Substitutions in a 70-residue minibinder against a Bacteroidota pyrophosphokinase

The starting design was a helical minibinder that lay with its first helix against 2-amino-4-hydroxy-6-hydroxymethyldihydropteridine pyrophosphokinase, a folate biosynthesis enzyme, from Bacteroidota. All structures and effects on binding described here came from a prediction model, not from laboratory measurement.

Target sequence: MADKISHTVFLSLGSNLGDRIGAIGRAYEEIEKRIGKIISRSAFYLSEPEGFESENSFVNSVCKVVTDLLPYKLLEETRQIEKELGRCGKSIDGRYADRIIDIDMLMYDSRIIEDQLLTVPHPRFHLRGFVLVPFAEISPDTVHPVQGKTILVLRNELREPTGVHPIR

Starting binder sequence: MLTEEEKQFLIALYIVAEEYGIDDKELDEFVKKYTKKGKLGKTKEEREKFMKEVKEFIEKRKKELKEKNQ

Computed backbone of the complex, before any changes:
């Protein structure tokens, strides 16, 4: 038997430009090819832009992935997927960041990582409805290692209404 | 603030450190000496020299970790 170790990772995917659901679907295909098996994924969610870099609505989804990749290799793969899927996109100069696809590493096992390249758990996901709502759909009992609360508790602490709605 | 090219270069370094079991905080402190002074290497020769220094740092840390665990 190889000495590979499996890791549980949660990734957040978002798109606010073009065929948003299609972009996330293509990202999921690439994640399975390059990163690991997706063992669950949320529905797609629509959220309104709020105090933000963009005027466009986002579509968001969260997935749980099992991988043998270490954190920085995983980071490299997510960045490559973003580049390959979004290489024709252009940012709006200086005001908004529209993205064909964003992939954020929310959690990597129960690790806490903080350096100039990577912060895990993602530094603000515990305040974001567009992450917490889909995350709580697929893994409500997961404990945030810094906040010390389950994803469900964090989701329920959000100010209502969240502005985050499932897309069938 | 790091450019996308600097991020990609540093990600490659951090991957190498992971393979050798070097703590990411130790590598980050080593790399900050170069990022703060703008010495990440803009030419191929500068990058090759920096990579050699990083490899030497990693090898030294591996030896120190083995001696600590005796």
């Amino acid at each position: 038997m190889a000495d590979k170790i499996s890791h549980t990772v949660f990734l957040s995917l978002g798109s606010n430009l073009g065929d948003r659901i299609g972009a996330i679907g293509r990202a999921y295909e690439e994640i399975e090819k390059r990163i690991g098996k997706i063992i669950s994924r949320s529905a797609f969610y629509l959220s309104e832009p709020e105090g933000f870099e963009s005027e466009n609505s986002f579509v968001n989804s969260v997935c749980k992935v099992v991988t043998d990749l270490l954190p920085y290799k995983l980071l490299e793969e997510t960045r490559q997927i973003e580049k390959e899927l979004g290489r024709c996109g252009k940012s709006i100069d200086g005001r908004y960041a529209d993205r064909i696809i964003d992939i954020d590493m929310l959690m990597y096992d129960s690790r806490i990582i903080e350096d100039q390249l990577l912060t895990v758990p993602h530094p603000r996901f515990h305040l974001r409805g567009f992450v917490l709502v889909p995350f709580a759909e697929i893994s409500p009992d997961t404990v945030h290692p810094v906040q010390g609360k389950t994803i469900l508790v964090l989701r329920n602490e959000l100010r209502e209404p969240t502005g985050v709605h499932p897309i069938r | 603030m790091l450019t996308e090219e600097e991020k990609q270069f540093l990600i490659a370094l951090y991957i190498v450190a992971e393979e050798y079991g070097i703590d990411d905080k130790e590598l980050d402190e080593f790399v900050k000496k170069y990022t703060k002074k703008g010495k990440l290497g803009k030419t191929k020769e500068e990058r090759e020299k920096f990579m050699k220094e990083v490899k030497e740092f990693i090898e030294k840390r591996k030896k120190e970790l083995k001696e600590k665990n005796q």

Along binder helix 1, E4 formed a salt bridge with target R79, and K7 lay against R79, despite their like charges, and against L117. Binder L10, I11, Y14 and I15 together covered target Y72, K73, L75, E76, R79 and L117. Binder E18 met target L70, P71 and Y72 and hydrogen-bonded to the Y72 backbone. On helix 2, D24 and D28 sat near the similarly charged target D115. Each variant was made from, and compared with, the best design up to that point, termed the reference.

1. Y14I decreased predicted affinity. In the reference, this helix 1 tyrosine rested against target Y72 and L117, whereas the variant could not be placed on the target with confidence. Isoleucine is hydrophobic but shorter, and it lacks both the flat ring and the hydroxyl, so it probably bridged the two target residues less well. The starting design remained the reference.

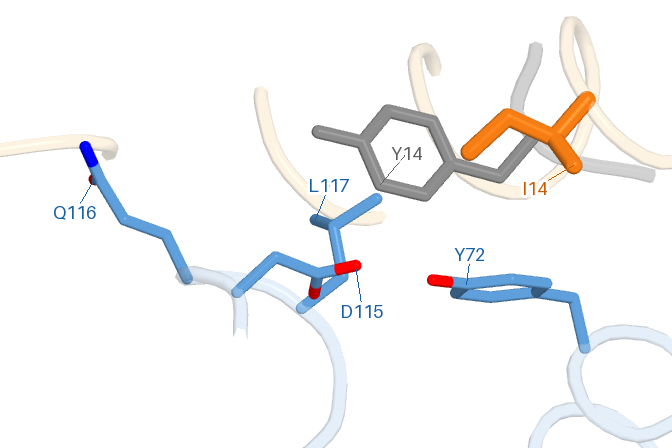
Y14I with target Y72, D115, Q116 and L117; in the close-ups the old side chain is gray, the new one orange and target residues blue. The close-ups each come from a single predicted structure, whose polar contacts are dashed; only those that persist from model to model count as bonds in the text.

2. I15K was predicted to be very harmful. Binder I15 had lain across target Y72, K73 and E76, and no reliable pose was obtained with lysine. Although lysine might in principle pair with E76, it would also bring a positive charge near K73 and replace a compact nonpolar contact with a flexible chain. The mutation was not kept.

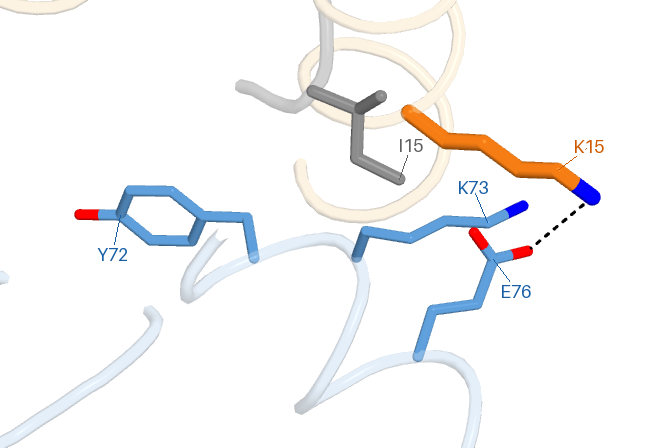
I15K with target Y72, K73 and E76.

3. I15K combined with Y34L was far inferior by the score. Binder Y34, on helix 2, had no persistent contact with the target, and the placement of the variant was uncertain. Since I15K had caused a large loss alone, it was sufficient to account for this one. Y34L evidently provided no rescue, but its own effect was unresolved.

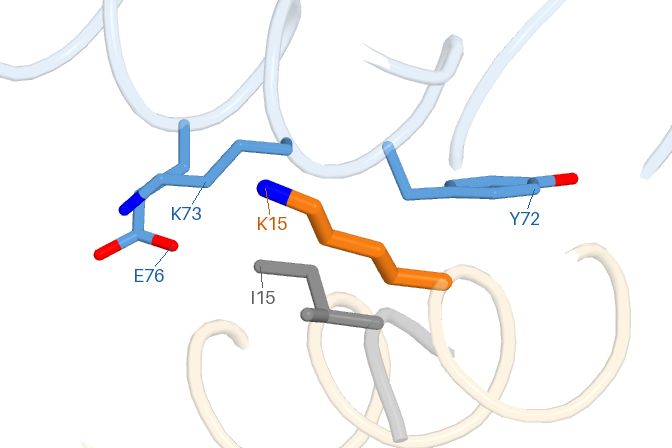
I15K, superimposed on the reference pose, with target Y72, K73 and E76.

4. With E4Q and E18D together, predicted affinity decreased sharply. The mutations lay at opposite ends of the helix 1 contact surface, and the variant had no dependable pose. Glutamine removes the charge that paired binder E4 with target R79. Aspartate keeps the charge of E18 but is one methylene shorter, and may not have reached the target Y72 backbone. Either could have contributed, and both were discarded.

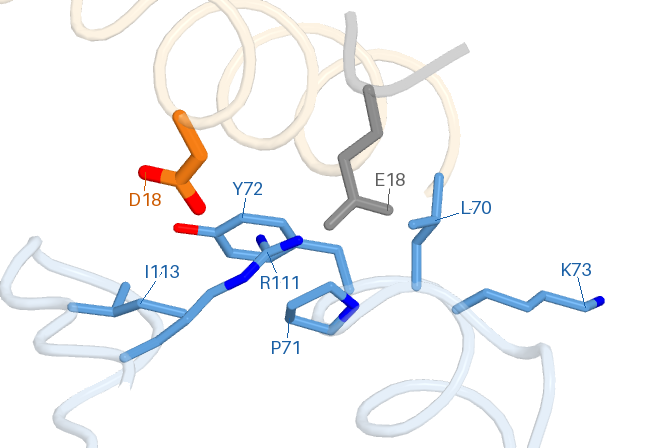
E18D, superimposed on the reference pose, with target L70, P71, Y72, K73, R111 and I113.

5. I11L together with I15V increased predicted affinity. Binder L11 retained the contacts with target L75, E76 and L117 and exchanged R79 for Y72, while the smaller V15 still met Y72, K73 and E76. Elsewhere, binder E18 gained a hydrogen bond to the target K73 backbone, whereas the salt bridge from E4 to R79 and the packing of D28 against D115 were lost. The new aliphatic pair may have let helix 1 settle more closely around Y72, although neither mutation could be credited separately. This variant became the reference.

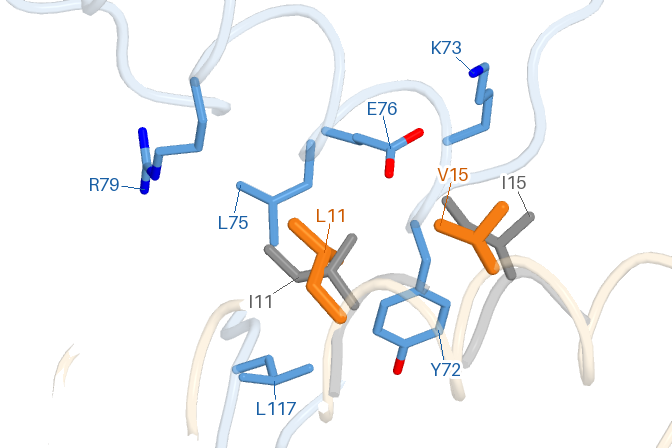
I11L and I15V with target Y72, K73, L75, E76, R79 and L117.

6. L11F was predicted to be strongly harmful. Binder L11 occupied the middle of the interface, among target Y72, L75, E76 and L117, and the phenylalanine variant was not confidently docked. Both side chains are nonpolar, which suggested a problem of size or shape: a rigid ring may not fit a space that accepted isoleucine and leucine. L11 was retained.

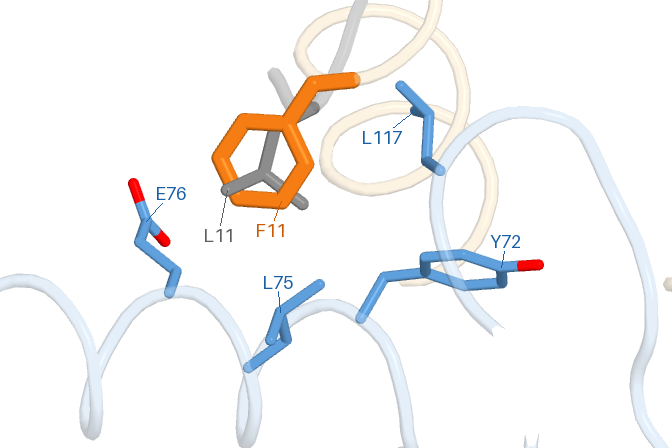
L11F with target Y72, L75, E76 and L117.

7. The pair L10P and V15N was much inferior by the score. Binder L10 had touched target L117, and V15 had covered Y72, K73 and E76; no trustworthy arrangement emerged after the change. Proline lacks the backbone amide hydrogen needed within a helix and could have distorted helix 1, while asparagine put a polar group in place of a nonpolar contact. Their effects were not separated, and the reference stood.

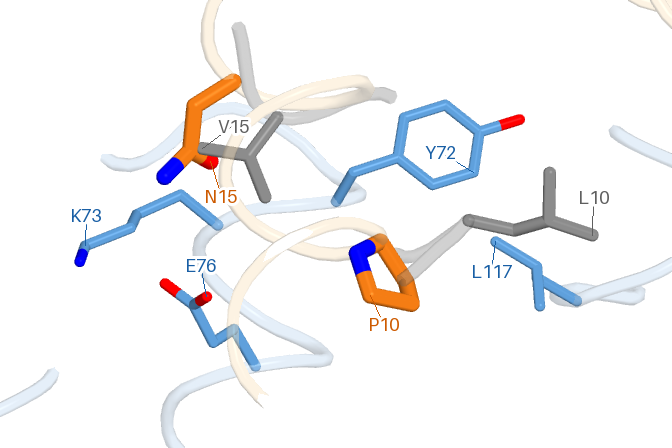
L10P and V15N, superimposed on the reference pose, with target Y72, K73, E76 and L117.

8. Y14E lowered predicted affinity greatly. In this reference, binder Y14 contacted target D115 as well as Y72 and L117, and with glutamate the binding mode became uncertain. The mutation removed the ring, as Y14I had, and also introduced a negative charge near D115 and a hydrophobic surface. Repulsion and the cost of shielding that charge from water may explain the severity of the loss.

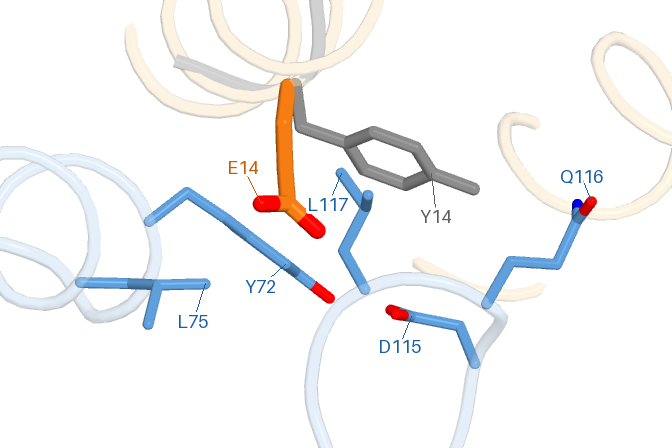
Y14E, superimposed on the reference pose, with target Y72, L75, D115, Q116 and L117.

9. V15Y with T35L was predicted to be highly harmful. No confident complex resulted. Tyrosine is much bulkier than the valine that fitted against target Y72, K73 and E76, and may have held helix 1 away from them. On helix 2, binder T35 had both touched and hydrogen-bonded to target Q116, and a leucine side chain cannot make such a bond. The loss could not be assigned to either mutation, and neither was kept.

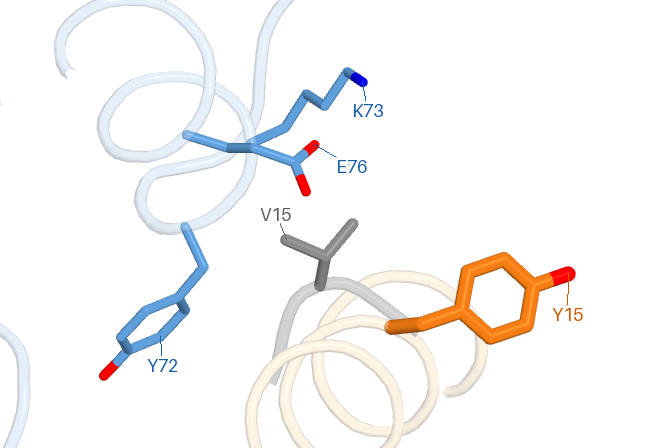
V15Y, superimposed on the reference pose, with target Y72, K73 and E76.

10. For E18R, predicted affinity decreased steeply. Binder E18 had rested against target L70, P71 and Y72 and hydrogen-bonded to the backbone of Y72 and K73, whereas the variant lacked a well-defined pose. A carboxylate is well suited to accepting bonds from backbone amides near the start of a helix, as this target segment is. Arginine is a positively charged donor and presumably could not take over that role.

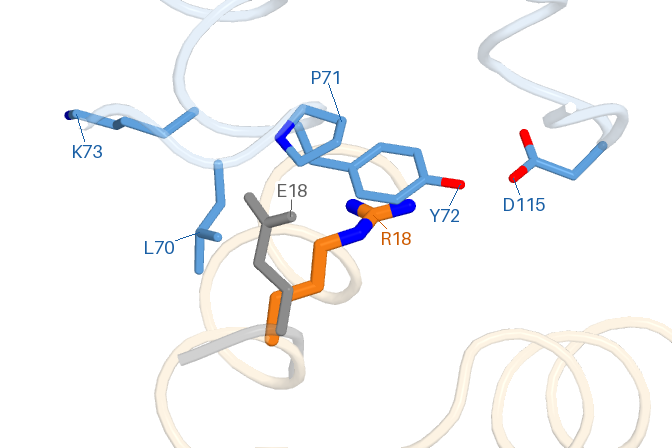
E18R, superimposed on the reference pose, with target L70, P71, Y72, K73 and D115.

11. Y14V was inferior by the score. The contacts of binder Y14 with target Y72, D115 and L117 gave way to an uncertain placement. As with isoleucine, the loss was clear but not of the scale seen with glutamate. This pattern suggested that a small nonpolar residue was less disruptive here than an acid, yet could not supply the broad surface of tyrosine. Y14 stayed.

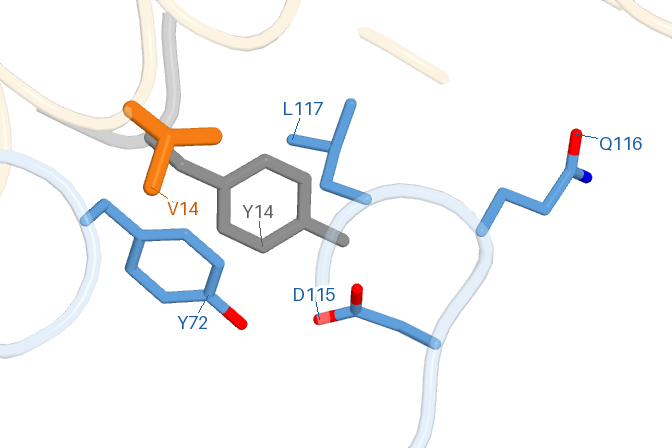
Y14V with target Y72, D115, Q116 and L117.

12. E53D was predicted to be helpful. This binder position lies on helix 3, and neither glutamate nor aspartate made a consistent contact with the target. On helix 2, however, binder D28 regained its packing against target D115 and formed a hydrogen bond to Q116. The contacts did not explain how shortening a distant side chain produced this change. The variant became the reference, now carrying I11L, I15V and E53D.

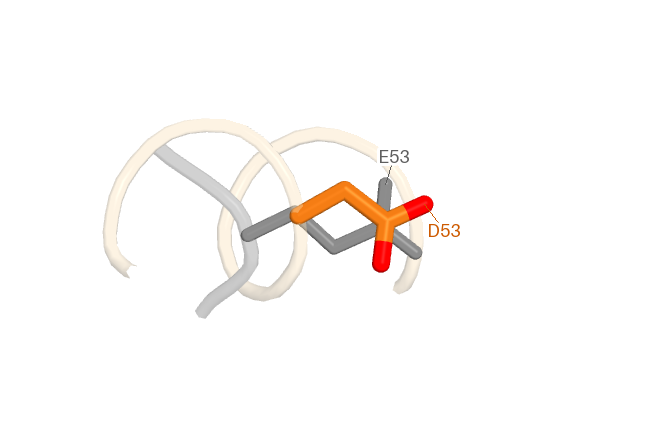
E53D, with no target residue near enough to be drawn.

13. L10F together with V15W greatly decreased predicted affinity. Both mutations placed aromatic rings on the contacting face of helix 1, where binder L10 had met target L117 and V15 had met Y72, K73 and E76. The variant could not be positioned reliably. Crowding by tryptophan would be consistent with the result for V15Y, but both variants carried a second mutation, so this remained an inference. The pair was dropped.

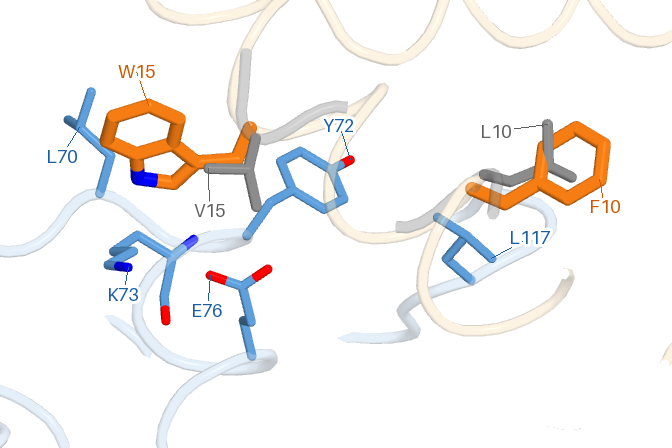
L10F and V15W, superimposed on the reference pose, with target L70, Y72, K73, E76 and L117.

14. By the score, E18M was far inferior. Binder E18 lay against target L70 and Y72 and bonded to the backbone of Y72 and K73; the methionine variant yielded no credible pose. Methionine has a similar length and could offer nonpolar contact, but is uncharged and a poor hydrogen-bond acceptor. Taken with E18R, this pointed to the carboxylate as the important feature.

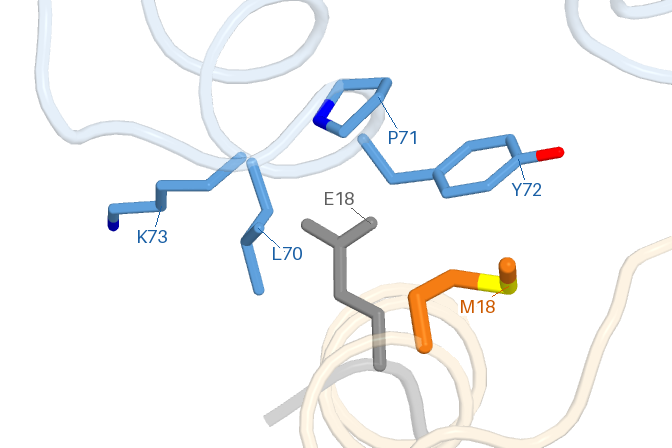
E18M, superimposed on the reference pose, with target L70, P71, Y72 and K73.

15. Y14D combined with V15K was predicted to be severely harmful. These adjacent binder residues had both contacted target Y72, with Y14 also reaching L117 and V15 reaching K73 and E76. With both charged, the pose was unresolved. An acid at position 14 and lysine at position 15 had each been unfavorable alone, so both may have contributed. The reference was unchanged.

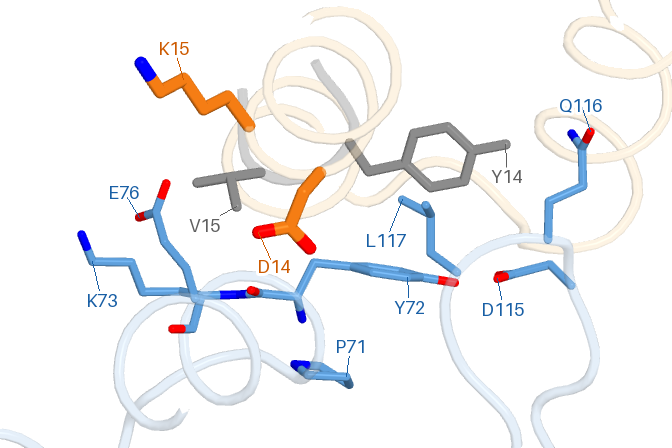
Y14D and V15K, superimposed on the reference pose, with target P71, Y72, K73, E76, D115, Q116 and L117.

16. L11F, this time in the reference containing E53D, produced a large decrease in predicted affinity. Binder L11 still sat among target Y72, L75, E76 and L117, and phenylalanine again left the complex poorly defined. The agreement with variant 6 supported the view that this site had too little room for a ring.

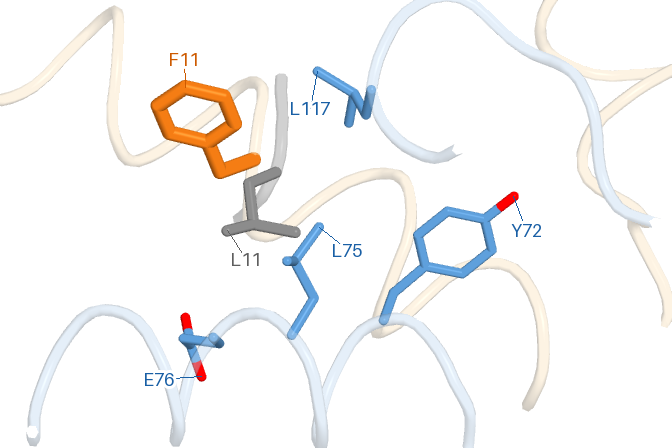
L11F, superimposed on the reference pose, with target Y72, L75, E76 and L117.

17. The combination of L11E and Y14D was greatly inferior by the score. Both binder positions had covered target Y72 and L117, and no secure placement was found for the variant. Two carboxylates would face this largely nonpolar patch, with the acidic target residues E76 and D115 nearby. Lost packing and charge repulsion were plausible causes, though the share of each mutation was unknown. Neither was carried forward.

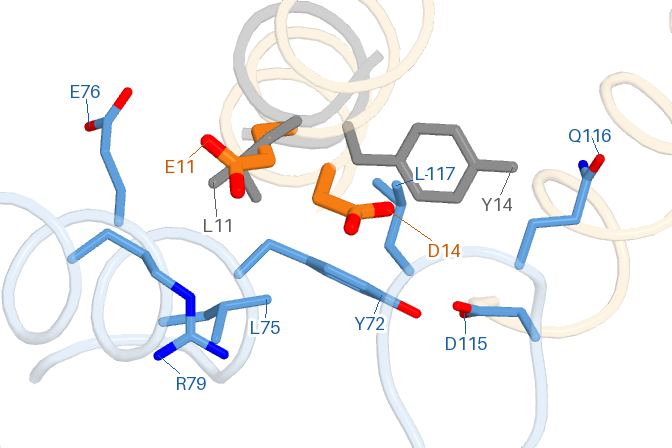
L11E and Y14D, superimposed on the reference pose, with target Y72, L75, E76, R79, D115, Q116 and L117.

18. With D24M, predicted affinity increased. On helix 2 of the reference, D24 had touched and hydrogen-bonded to target Y72 and formed a salt bridge with R111, but it also lay near the negative charge of D115. M24 kept only the packing against Y72. Elsewhere, binder D28 gained packing against target Q116, and E18 lost its bond to the K73 backbone. Relief of repulsion and a more hydrophobic partner for Y72 may have outweighed the lost polar contacts. The mutation was kept.

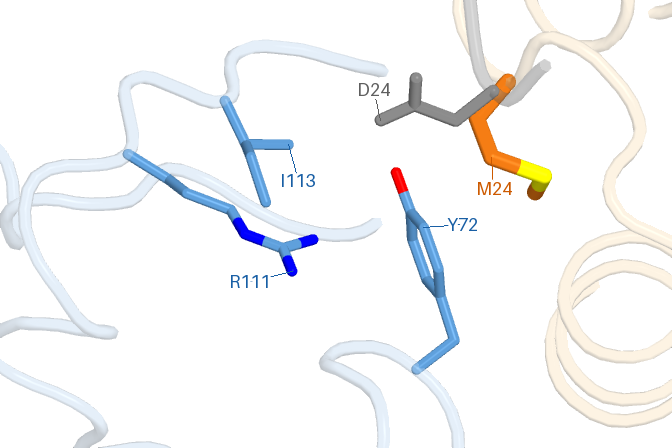
D24M with target Y72, R111 and I113.

The best design overall was variant 18, which carried I11L, I15V, D24M and E53D. It was far superior to the starting design by the score, and its interface was predicted with confidence.

Final binder sequence: MLTEEEKQFLLALYVVAEEYGIDMKELDEFVKKYTKKGKLGKTKEEREKFMKDVKEFIEKRKKELKEKNQ

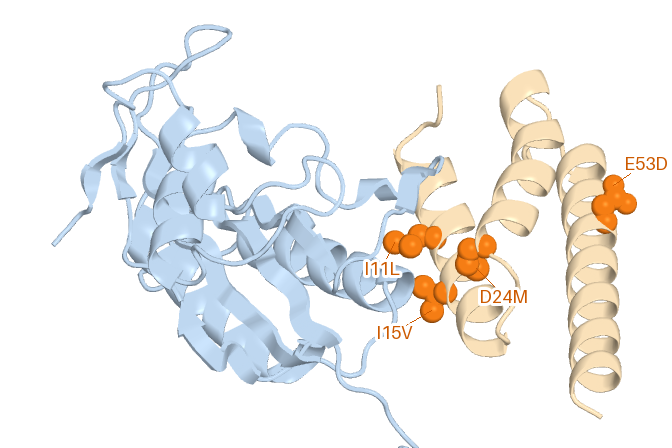
The whole final complex, with the target in pale blue, the binder in pale orange and the side chains that differ from the start as orange spheres.

The predictions favored a binder that covered target Y72 and L117 with closely fitted side chains on helix 1. Position 11 suited leucine, lying among target Y72, L75, E76 and L117, and position 15 suited a compact aliphatic residue, with L11 and V15 preferred as a pair over two isoleucines. Position 14 called for tyrosine, which spanned Y72 and L117 and, in the final design, hydrogen-bonded to target Q116. Position 18 called for glutamate, bonded to the Y72 backbone. Binder K7 and L10 completed the cover of L117. On helix 2, methionine was favored over aspartate at position 24, beside Y72, while binder D28, K32 and T35 engaged Q116, although their individual contributions were not tested. The benefit of D53, away from the interface, remained unexplained.

The predictions disfavored phenylalanine at binder position 11, small aliphatic residues and especially glutamate at 14, lysine at 15, and arginine or methionine at 18. Proline at 10, an acid at 11, asparagine or large aromatics at 15 and aspartate at 18 were also suspect, but were seen only in double mutants. The salt bridges to target R79 and R111 appeared dispensable, since each was lost in a variant whose predicted affinity increased.